# Minibinder variants against polyhydroxyalkanoic acid synthase

The target is polyhydroxyalkanoic acid synthase from Alphaproteobacteria.

Target sequence: MRVPIAHELPREEVRRRLHERSHEIASFVPGGMADVTTAWPNEDLMTLAVRAMGQGIDGRIIIEDHQVVFEVDLPLALSFVEPMVAGAIRDKGQKLLAKK

Starting binder sequence: SARNRALRRNQHRIMFILQLLAGILVESYKENKGNPAKRAEIRRNYRIYLRGGRRSFEAIAALVDEEDREEALEEVEEVMARLTEGEREMLAMD

Structure prediction before any mutation:
């Protein structure tokens, strides 16, 4: 699933906020349930992997000039959760990208 | 059978993802203290999530081989109980 969120920030400010907040993303997995790995394959792409006991979910955050795109790989059997997940992502992403 | 084991692995993966997403929604609920409109939206969505999850898991459980079906349905009830506890946790915060 793909959730684009518009912003009016320079890309560098978006990168800074994501780097600053990336540890918070890892922290909201309930303790001991899963390992969270984040990485930056390039300056405009952050990857996220959540793994436990052979199970996992993958996502990524793509920085563009006028939007940030959140992508989460969901099985088709879970398409019924997409509106709820998109809403949660949009809420957090809009707060992250708010102009001061 | 290999087919049946693959169905069971896929079901367990979906159960893991739903439990993870449920935890995220409960955390979002906590963060929106003082925003009752947003909290009401999260509660409505969570309720839809519970109903859709149960229907989906029961449908998958019906496809597994008969000898595993009772165990598959028991697993559905365990997951649904944890998700229902998440709903109760949100309501207790109000």
């Amino acid at each position: 699933m793909r959730v684009p969120i518009a912003h009016e920030l320079p890309r560098e400010e978006v990168r800074r906020r994501l780097h600053e907040r990336s540890h918070e993303i890892a922290s909201f997995v309930p303790g001991g349930m899963a390992d969270v790995t984040t990485a930056w394959p390039n300056e405009d792409l952050m990857t996220l992997a959540v793994r436990a006991m052979g199970q996992g979910i993958d996502g990524r955050i793509i920085i563009e000039d006028h939007q940030v795109v959140f992508e989460v790989d969901l099985p088709l059997a879970l398409s019924f959760v997409e509106p709820m997940v998109a809403g949660a992502i949009r809420d957090k992403g809009q707060k992250l990208l708010a102009k001061k | 059978s290999a087919r049946n084991r693959a169905l069971r692995r896929n079901q367990h993966r979906i159960m893991f993802i739903l439990q993870l997403l449920a935890g995220i929604l409960v955390e979002s609920y906590k963060e929106n203290k003082g925003n009752p409109a947003k909290r009401a939206e999260i509660r409505r969505n969570y309720r839809i999530y519970l109903r859709g999850g149960r229907r989906s898991f029961e449908a998958i459980a019906a496809l597994v081989d008969e000898e595993d079906r009772e165990e598959a349905l028991e697993e559905v009830e365990e997951v649904m109980a944890r998700l229902t506890e998440g709903e109760r946790e949100m309501l207790a915060m109000d």

All structures and binding effects here are computed rather than measured, so they may be mistaken.

## Trial 1: I17Y

I17Y leaves predicted binding about the same, and the starting design remains the current lead. Ile17, on binder helix 1, lies against the target's Ile57, Pro75 and Leu78. Tyrosine keeps Pro75 and Leu78, while the binder shifts and its Leu20 takes over the contact with Ile57. Other contacts are traded nearby, suggesting that the ring is accommodated without net benefit.

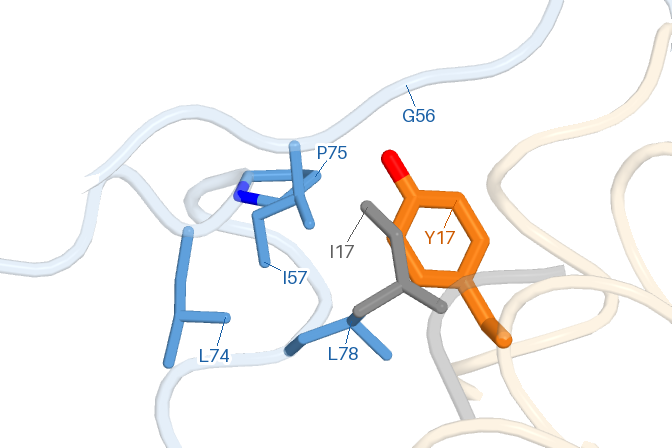
I17Y, with the old side chain in gray, the new one in orange, and target Gly56, Ile57, Leu74, Pro75 and Leu78 in blue. The close-ups each come from a single predicted structure, whose polar contacts are dashed; only those that persist from model to model count as bonds in the text.

## Trial 2: N32F

N32F is expected to enhance affinity greatly and becomes the current lead. Asparagine and phenylalanine at this helix 1 position both only graze target Lys95, and the ring also brushes target Asp91. Elsewhere, binder Leu21 gains target Met84 and binder Arg51 gains target Phe80, while binder Tyr49 loses target Val81. The ring's own contacts seem too light to explain the gain, so its effect may be indirect.

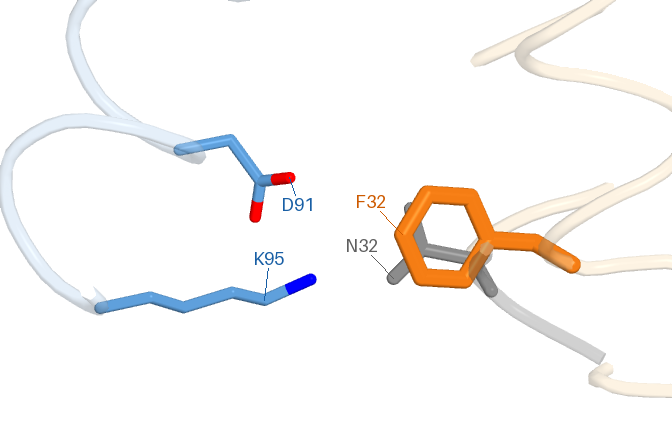
N32F beside target Asp91 and Lys95.

## Trial 3: N45D/V64I

The N45D/V64I pair underperforms the current lead by a wide margin in silico and is dropped. On binder helix 2, Asp45 rests against target Met84 as asparagine does, and binder loop position 64 has no lasting target contact with either side chain. Binder Leu21 and Arg51 lose target Met84 and Phe80, respectively. Placing a charge beside nonpolar methionine may be costly, but the two substitutions are not tested apart.

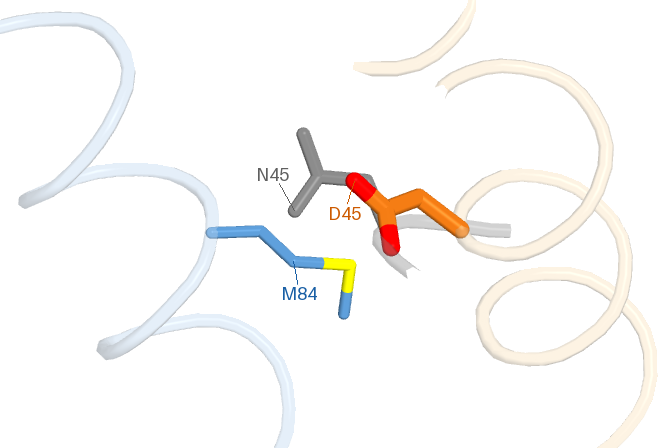
N45D beside target Met84.

## Trial 4: G52Q

With G52Q the design is a much poorer predicted binder, so glycine stays. Gly52 on binder helix 2 scarcely reaches target Phe80, whereas glutamine lies against it. Binder Leu18 also gains Phe80 and binder Tyr49 regains target Val81, but binder Leu21 and Arg51 lose target Met84 and Phe80. The added side chain may disturb how the helices sit together.

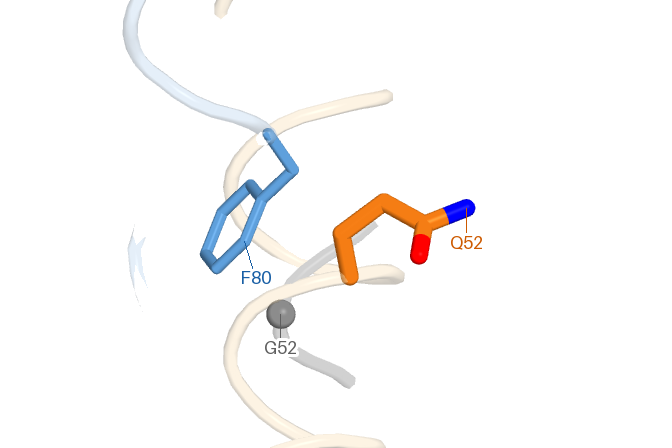
G52Q next to target Phe80.

## Trial 5: N45M

N45M is predicted to destabilize the complex severely and is not kept. Binder Asn45 meets target Met84 in the current lead, but the methionine variant cannot be placed reliably on the target. A longer, nonpolar side chain does not appear to suit this site, despite its nonpolar neighbor.

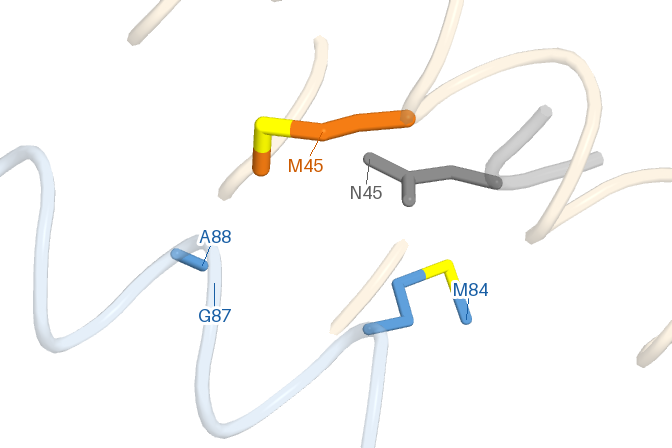
N45M with target Met84, Gly87 and Ala88.

## Trial 6: N45Y

By the model, N45Y makes the design far less likely to bind, and the current lead stands. The binding arrangement becomes uncertain, so nothing firm can be said about what replaces the contact between binder Asn45 and target Met84. An aromatic ring may be too bulky so close to the target helix.

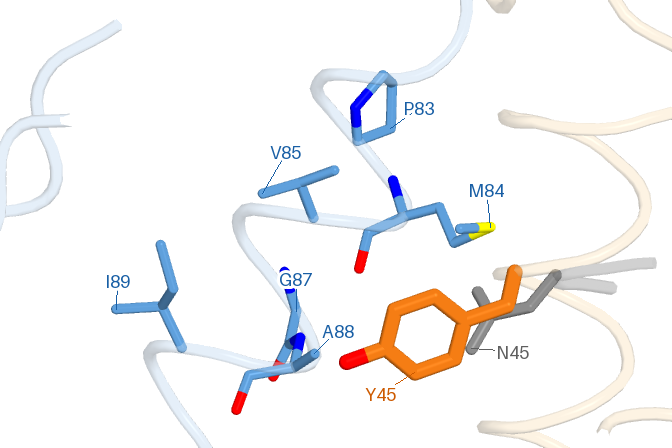
N45Y laid onto the earlier design's pose, with target Pro83, Met84, Val85, Gly87, Ala88 and Ile89.

## Trial 7: L18I/I48Y

Together, L18I/I48Y are expected to reduce affinity sharply, and neither is carried forward. In the current lead, Leu18 on helix 1 contacts target Leu78, and Ile48 on helix 2 contacts target Met84. The variant has no dependable placement. Either the altered branching at binder position 18 or the larger ring at 48 could upset this nonpolar fit.

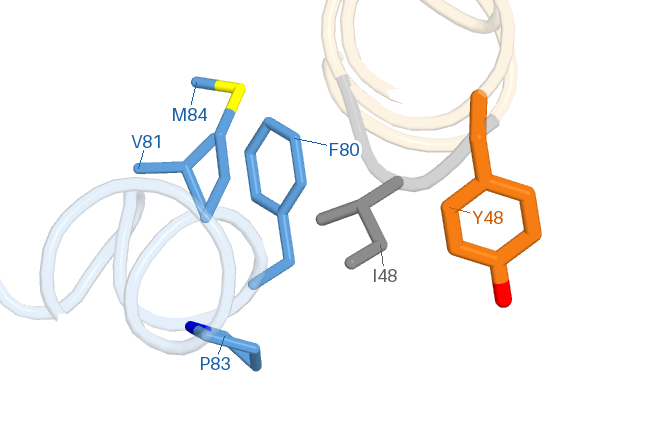
I48Y with target Phe80, Val81, Pro83 and Met84.

## Trial 8: I14V

I14V yields a far poorer predicted binder and is set aside. Valine is one carbon smaller, yet still meets target Leu78 from binder helix 1, as isoleucine does. The only lost contact lies elsewhere, between binder Arg51 and target Phe80. These small differences do not explain the size of the drop.

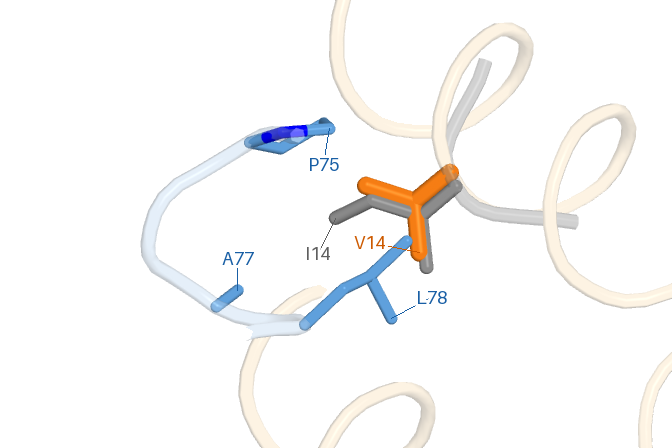
I14V near target Pro75, Ala77 and Leu78.

## Trial 9: R55E/G86Q

In silico, R55E/G86Q underperforms heavily, leaving the current lead in place. Neither position 55 on binder helix 2 nor position 86 on helix 3 touches the target consistently, before or after. The contacts offer no explanation, although the charge reversal or the replacement of glycine might affect the binder's own fold.

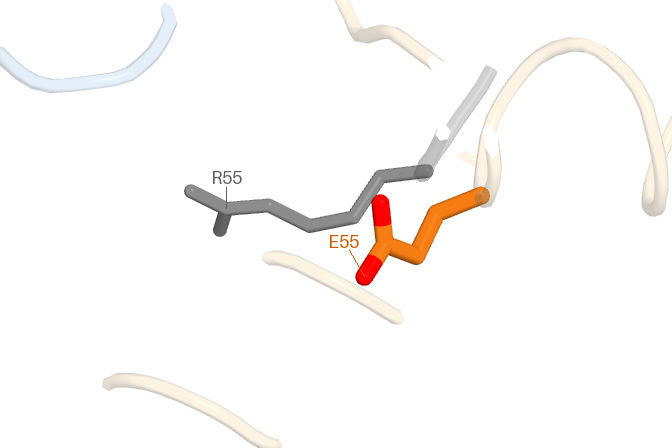
R55E, with no target residue close enough to be drawn.

## Trial 10: N45L

A large loss of affinity is expected from N45L, which is discarded. Where binder Asn45 sits against target Met84, leucine gives no trustworthy model of the complex. Leucine is close to asparagine in size, so bulk alone is an unlikely cause. Taken with methionine, tyrosine and the paired aspartate trial, this suggests a preference for a compact, polar, uncharged side chain.

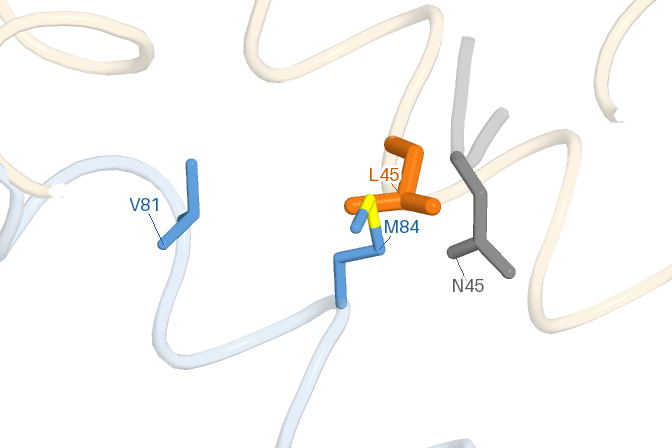
N45L laid onto the earlier design's pose, with target Val81 and Met84.

## Trial 11: Y49L

Y49L is predicted to stabilize the complex and joins N32F in the current lead. Tyr49 on binder helix 2 leans on target Met84, while leucine only skims Met84 and Phe80. Binder Leu21 and Leu25 also lose Met84, and binder Arg51 loses Phe80, but binder Ser56 gains a hydrogen bond to the backbone of target Ala77. The smaller side chain may let helix 2 settle toward that target loop.

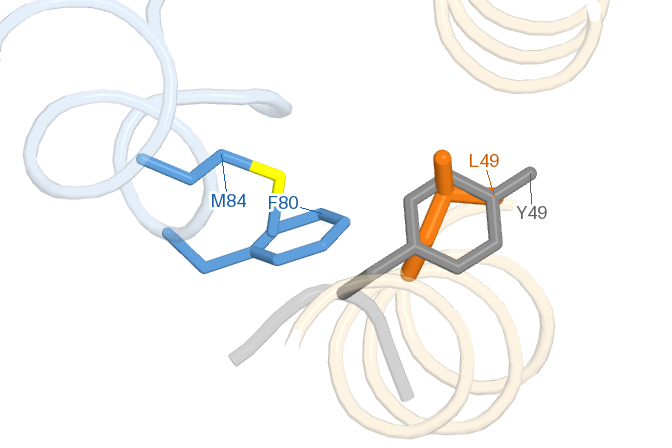
Y49L beside target Phe80 and Met84.

## Trial 12: L20K

The model rates L20K less likely to bind than the current lead, so leucine is retained. Leu20 on binder helix 1 nestles against target Val29 and Val50, whereas lysine makes only glancing contact with target Gly32 and Ala34. Binder Phe16 gains target Ile57, and binder Ile14 loses target Ala77. A charged side chain is probably a poor match for the patch formed by the valines.

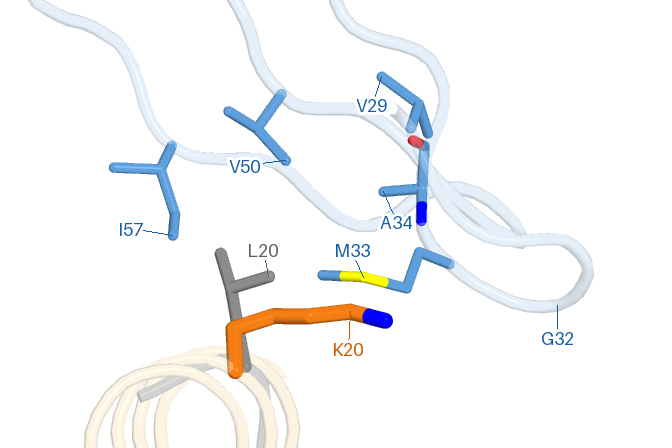
L20K among target Val29, Gly32, Met33, Ala34, Val50 and Ile57.

## Trial 13: L20E

L20E is expected to reduce affinity and is not adopted. Glutamate gives up leucine's close fit with target Val29 and Val50, merely brushing Val29 and Pro30. Binder Phe16 exchanges target Ala34 for Ile57. Since both charges fare worse, lost hydrophobic contact is a likelier cause than the sign of the charge.

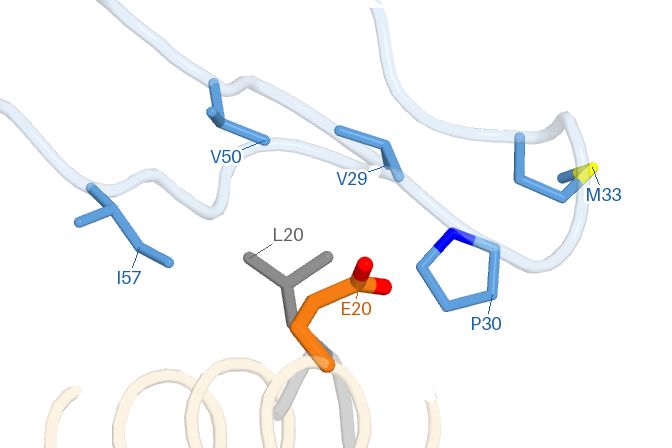
L20E among target Val29, Pro30, Met33, Val50 and Ile57.

## Trial 14: E27Y

E27Y strongly destabilizes the predicted complex, and glutamate stays. Glu27 on binder helix 1 lightly touches target Pro30, while tyrosine grazes target Ser27 instead. Binder Arg13 gains a hydrogen bond to the backbone of target Asp73, and binder Leu21 and Leu25 recover target Met84. However, binder Ile14 and Ser56 both lose target Ala77, which may outweigh those additions.

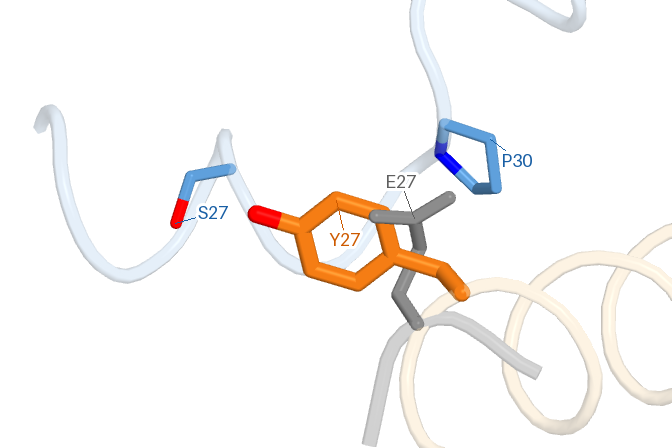
E27Y near target Ser27 and Pro30.

## Trial 15: L20V/G53Y

L20V/G53Y is a poorer predicted binder than the current lead and goes no further. Binder Val20 contacts target Met33 and Ile57 in place of Val29 and Val50. On helix 2, Tyr53 hardly engages target Phe80, much like the glycine it replaces. Binder Phe16 and Leu21 gain contacts, but binder Arg13 and Ser56 lose their hydrogen bonds to the backbone of target Gly56 and Ala77. Valine may be too short, though its effect cannot be separated from the tyrosine's.

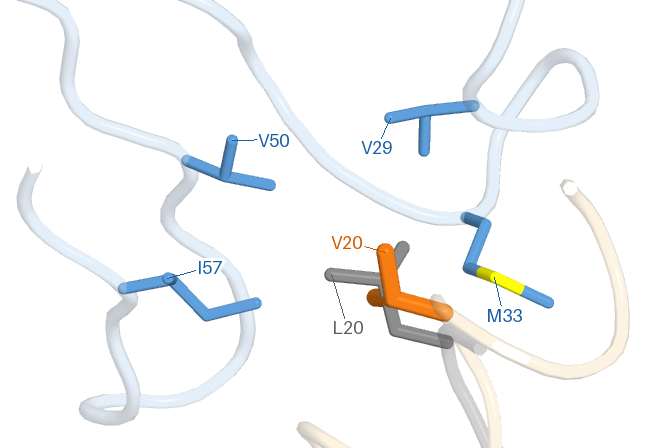
L20V with target Val29, Met33, Val50 and Ile57.

## Trial 16: I48A

The I48A substitution underperforms in silico, so the current lead is unchanged. Ile48 on binder helix 2 rests on target Met84, while alanine only just reaches Met84 and Phe80. Binder Ile14 also loses target Ala77. A methyl group probably covers too little of this nonpolar face of the target helix.

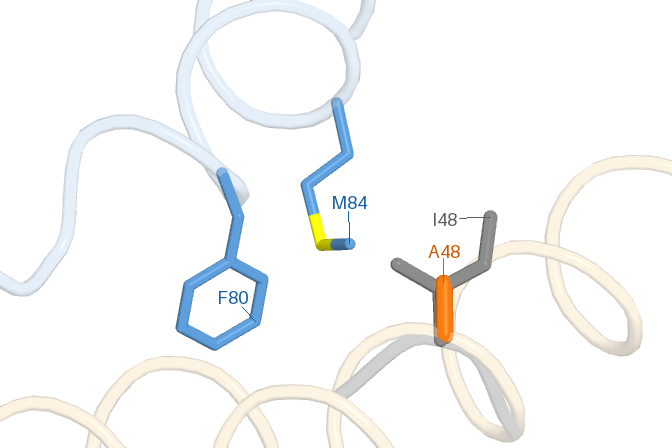
I48A beside target Phe80 and Met84.

## Trial 17: N10Y/I14V

N10Y/I14V outperforms the current lead in silico, and both helix 1 substitutions are kept. Binder Asn10 has no persistent target contact, but Tyr10 lies against target Pro75 and Ala77 and hydrogen bonds to the backbone of Leu76 and Ala77. Binder Val14 retains isoleucine's contacts with target Pro75, Ala77 and Leu78. Binder Ile24, Ile48 and Ser56 gain close contact with target Phe28, Phe80 and Ala77, respectively, while binder Phe16 loses target Ala34.

Tyrosine plausibly suits this loop by offering both a ring and a hydroxyl group. It is never tested alone, however, and the unfavorable I14V trial precedes Y49L, so the gain belongs to the pair.

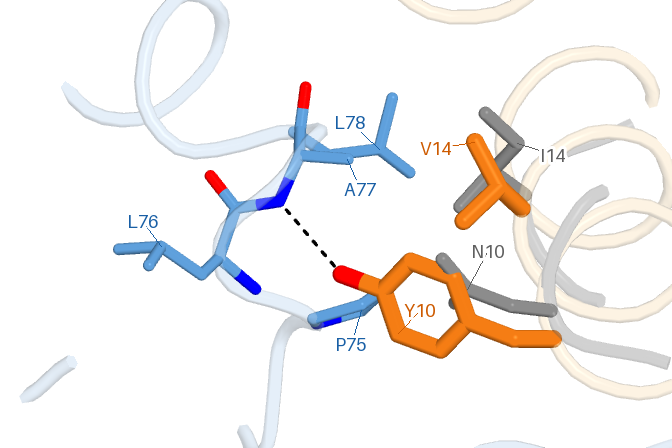
N10Y/I14V with target Pro75, Leu76, Ala77 and Leu78.

## The N10Y/I14V/N32F/Y49L design

The best design overall carries N10Y/I14V/N32F/Y49L. It is a far better predicted binder than the starting design, and its interface is modelled with confidence.

Final sequence: SARNRALRRYQHRVMFILQLLAGILVESYKEFKGNPAKRAEIRRNYRILLRGGRRSFEAIAALVDEEDREEALEEVEEVMARLTEGEREMLAMD

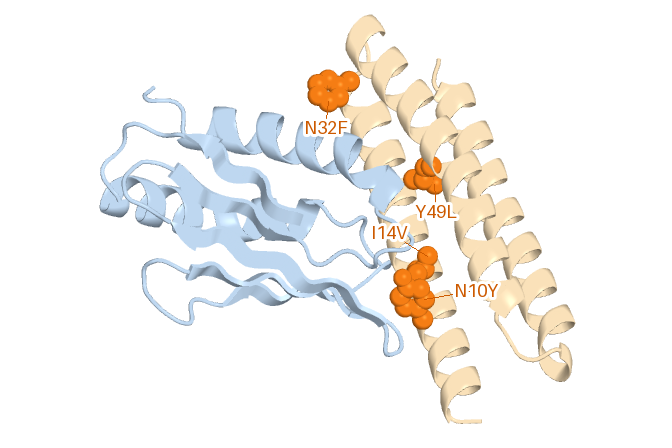
The whole final complex, with the target in pale blue, the binder in pale orange and the side chains of N10Y/I14V/N32F/Y49L as orange spheres.

## What the predictions favor

The predictions favor a largely hydrophobic face on binder helix 1. Its Tyr10, Val14, Ile17 and Leu18 cover the target loop from Pro75 to Leu78, and its aromatic Phe16 lies on target Ala52, Gln55 and Gly56. Binder position 20 does best with leucine, against target Val29, Met33 and Val50. Binder Leu21 extends the nonpolar surface to target Val81 and Val85, and binder Ile24 to target Phe28 and Pro30.

On helix 2, the preferred residues near target Phe80 and Met84 are a small neutral amide at 45, isoleucine at 48, leucine at 49 and glycine at 52. Polar contacts complete the modelled interface: binder Tyr10, Arg13 and Ser56 hydrogen bond to the target backbone, and binder Lys38 forms a salt bridge with target Asp91. Phenylalanine is strongly favored at binder position 32 despite little direct contact.

The predictions argue against a charge at binder position 20, replacing Asn45, trimming Ile48 to alanine, and introducing Tyr27 or Gln52. They also caution against judging a variant by added contacts alone, since the last two both gain contacts yet are much poorer predicted binders.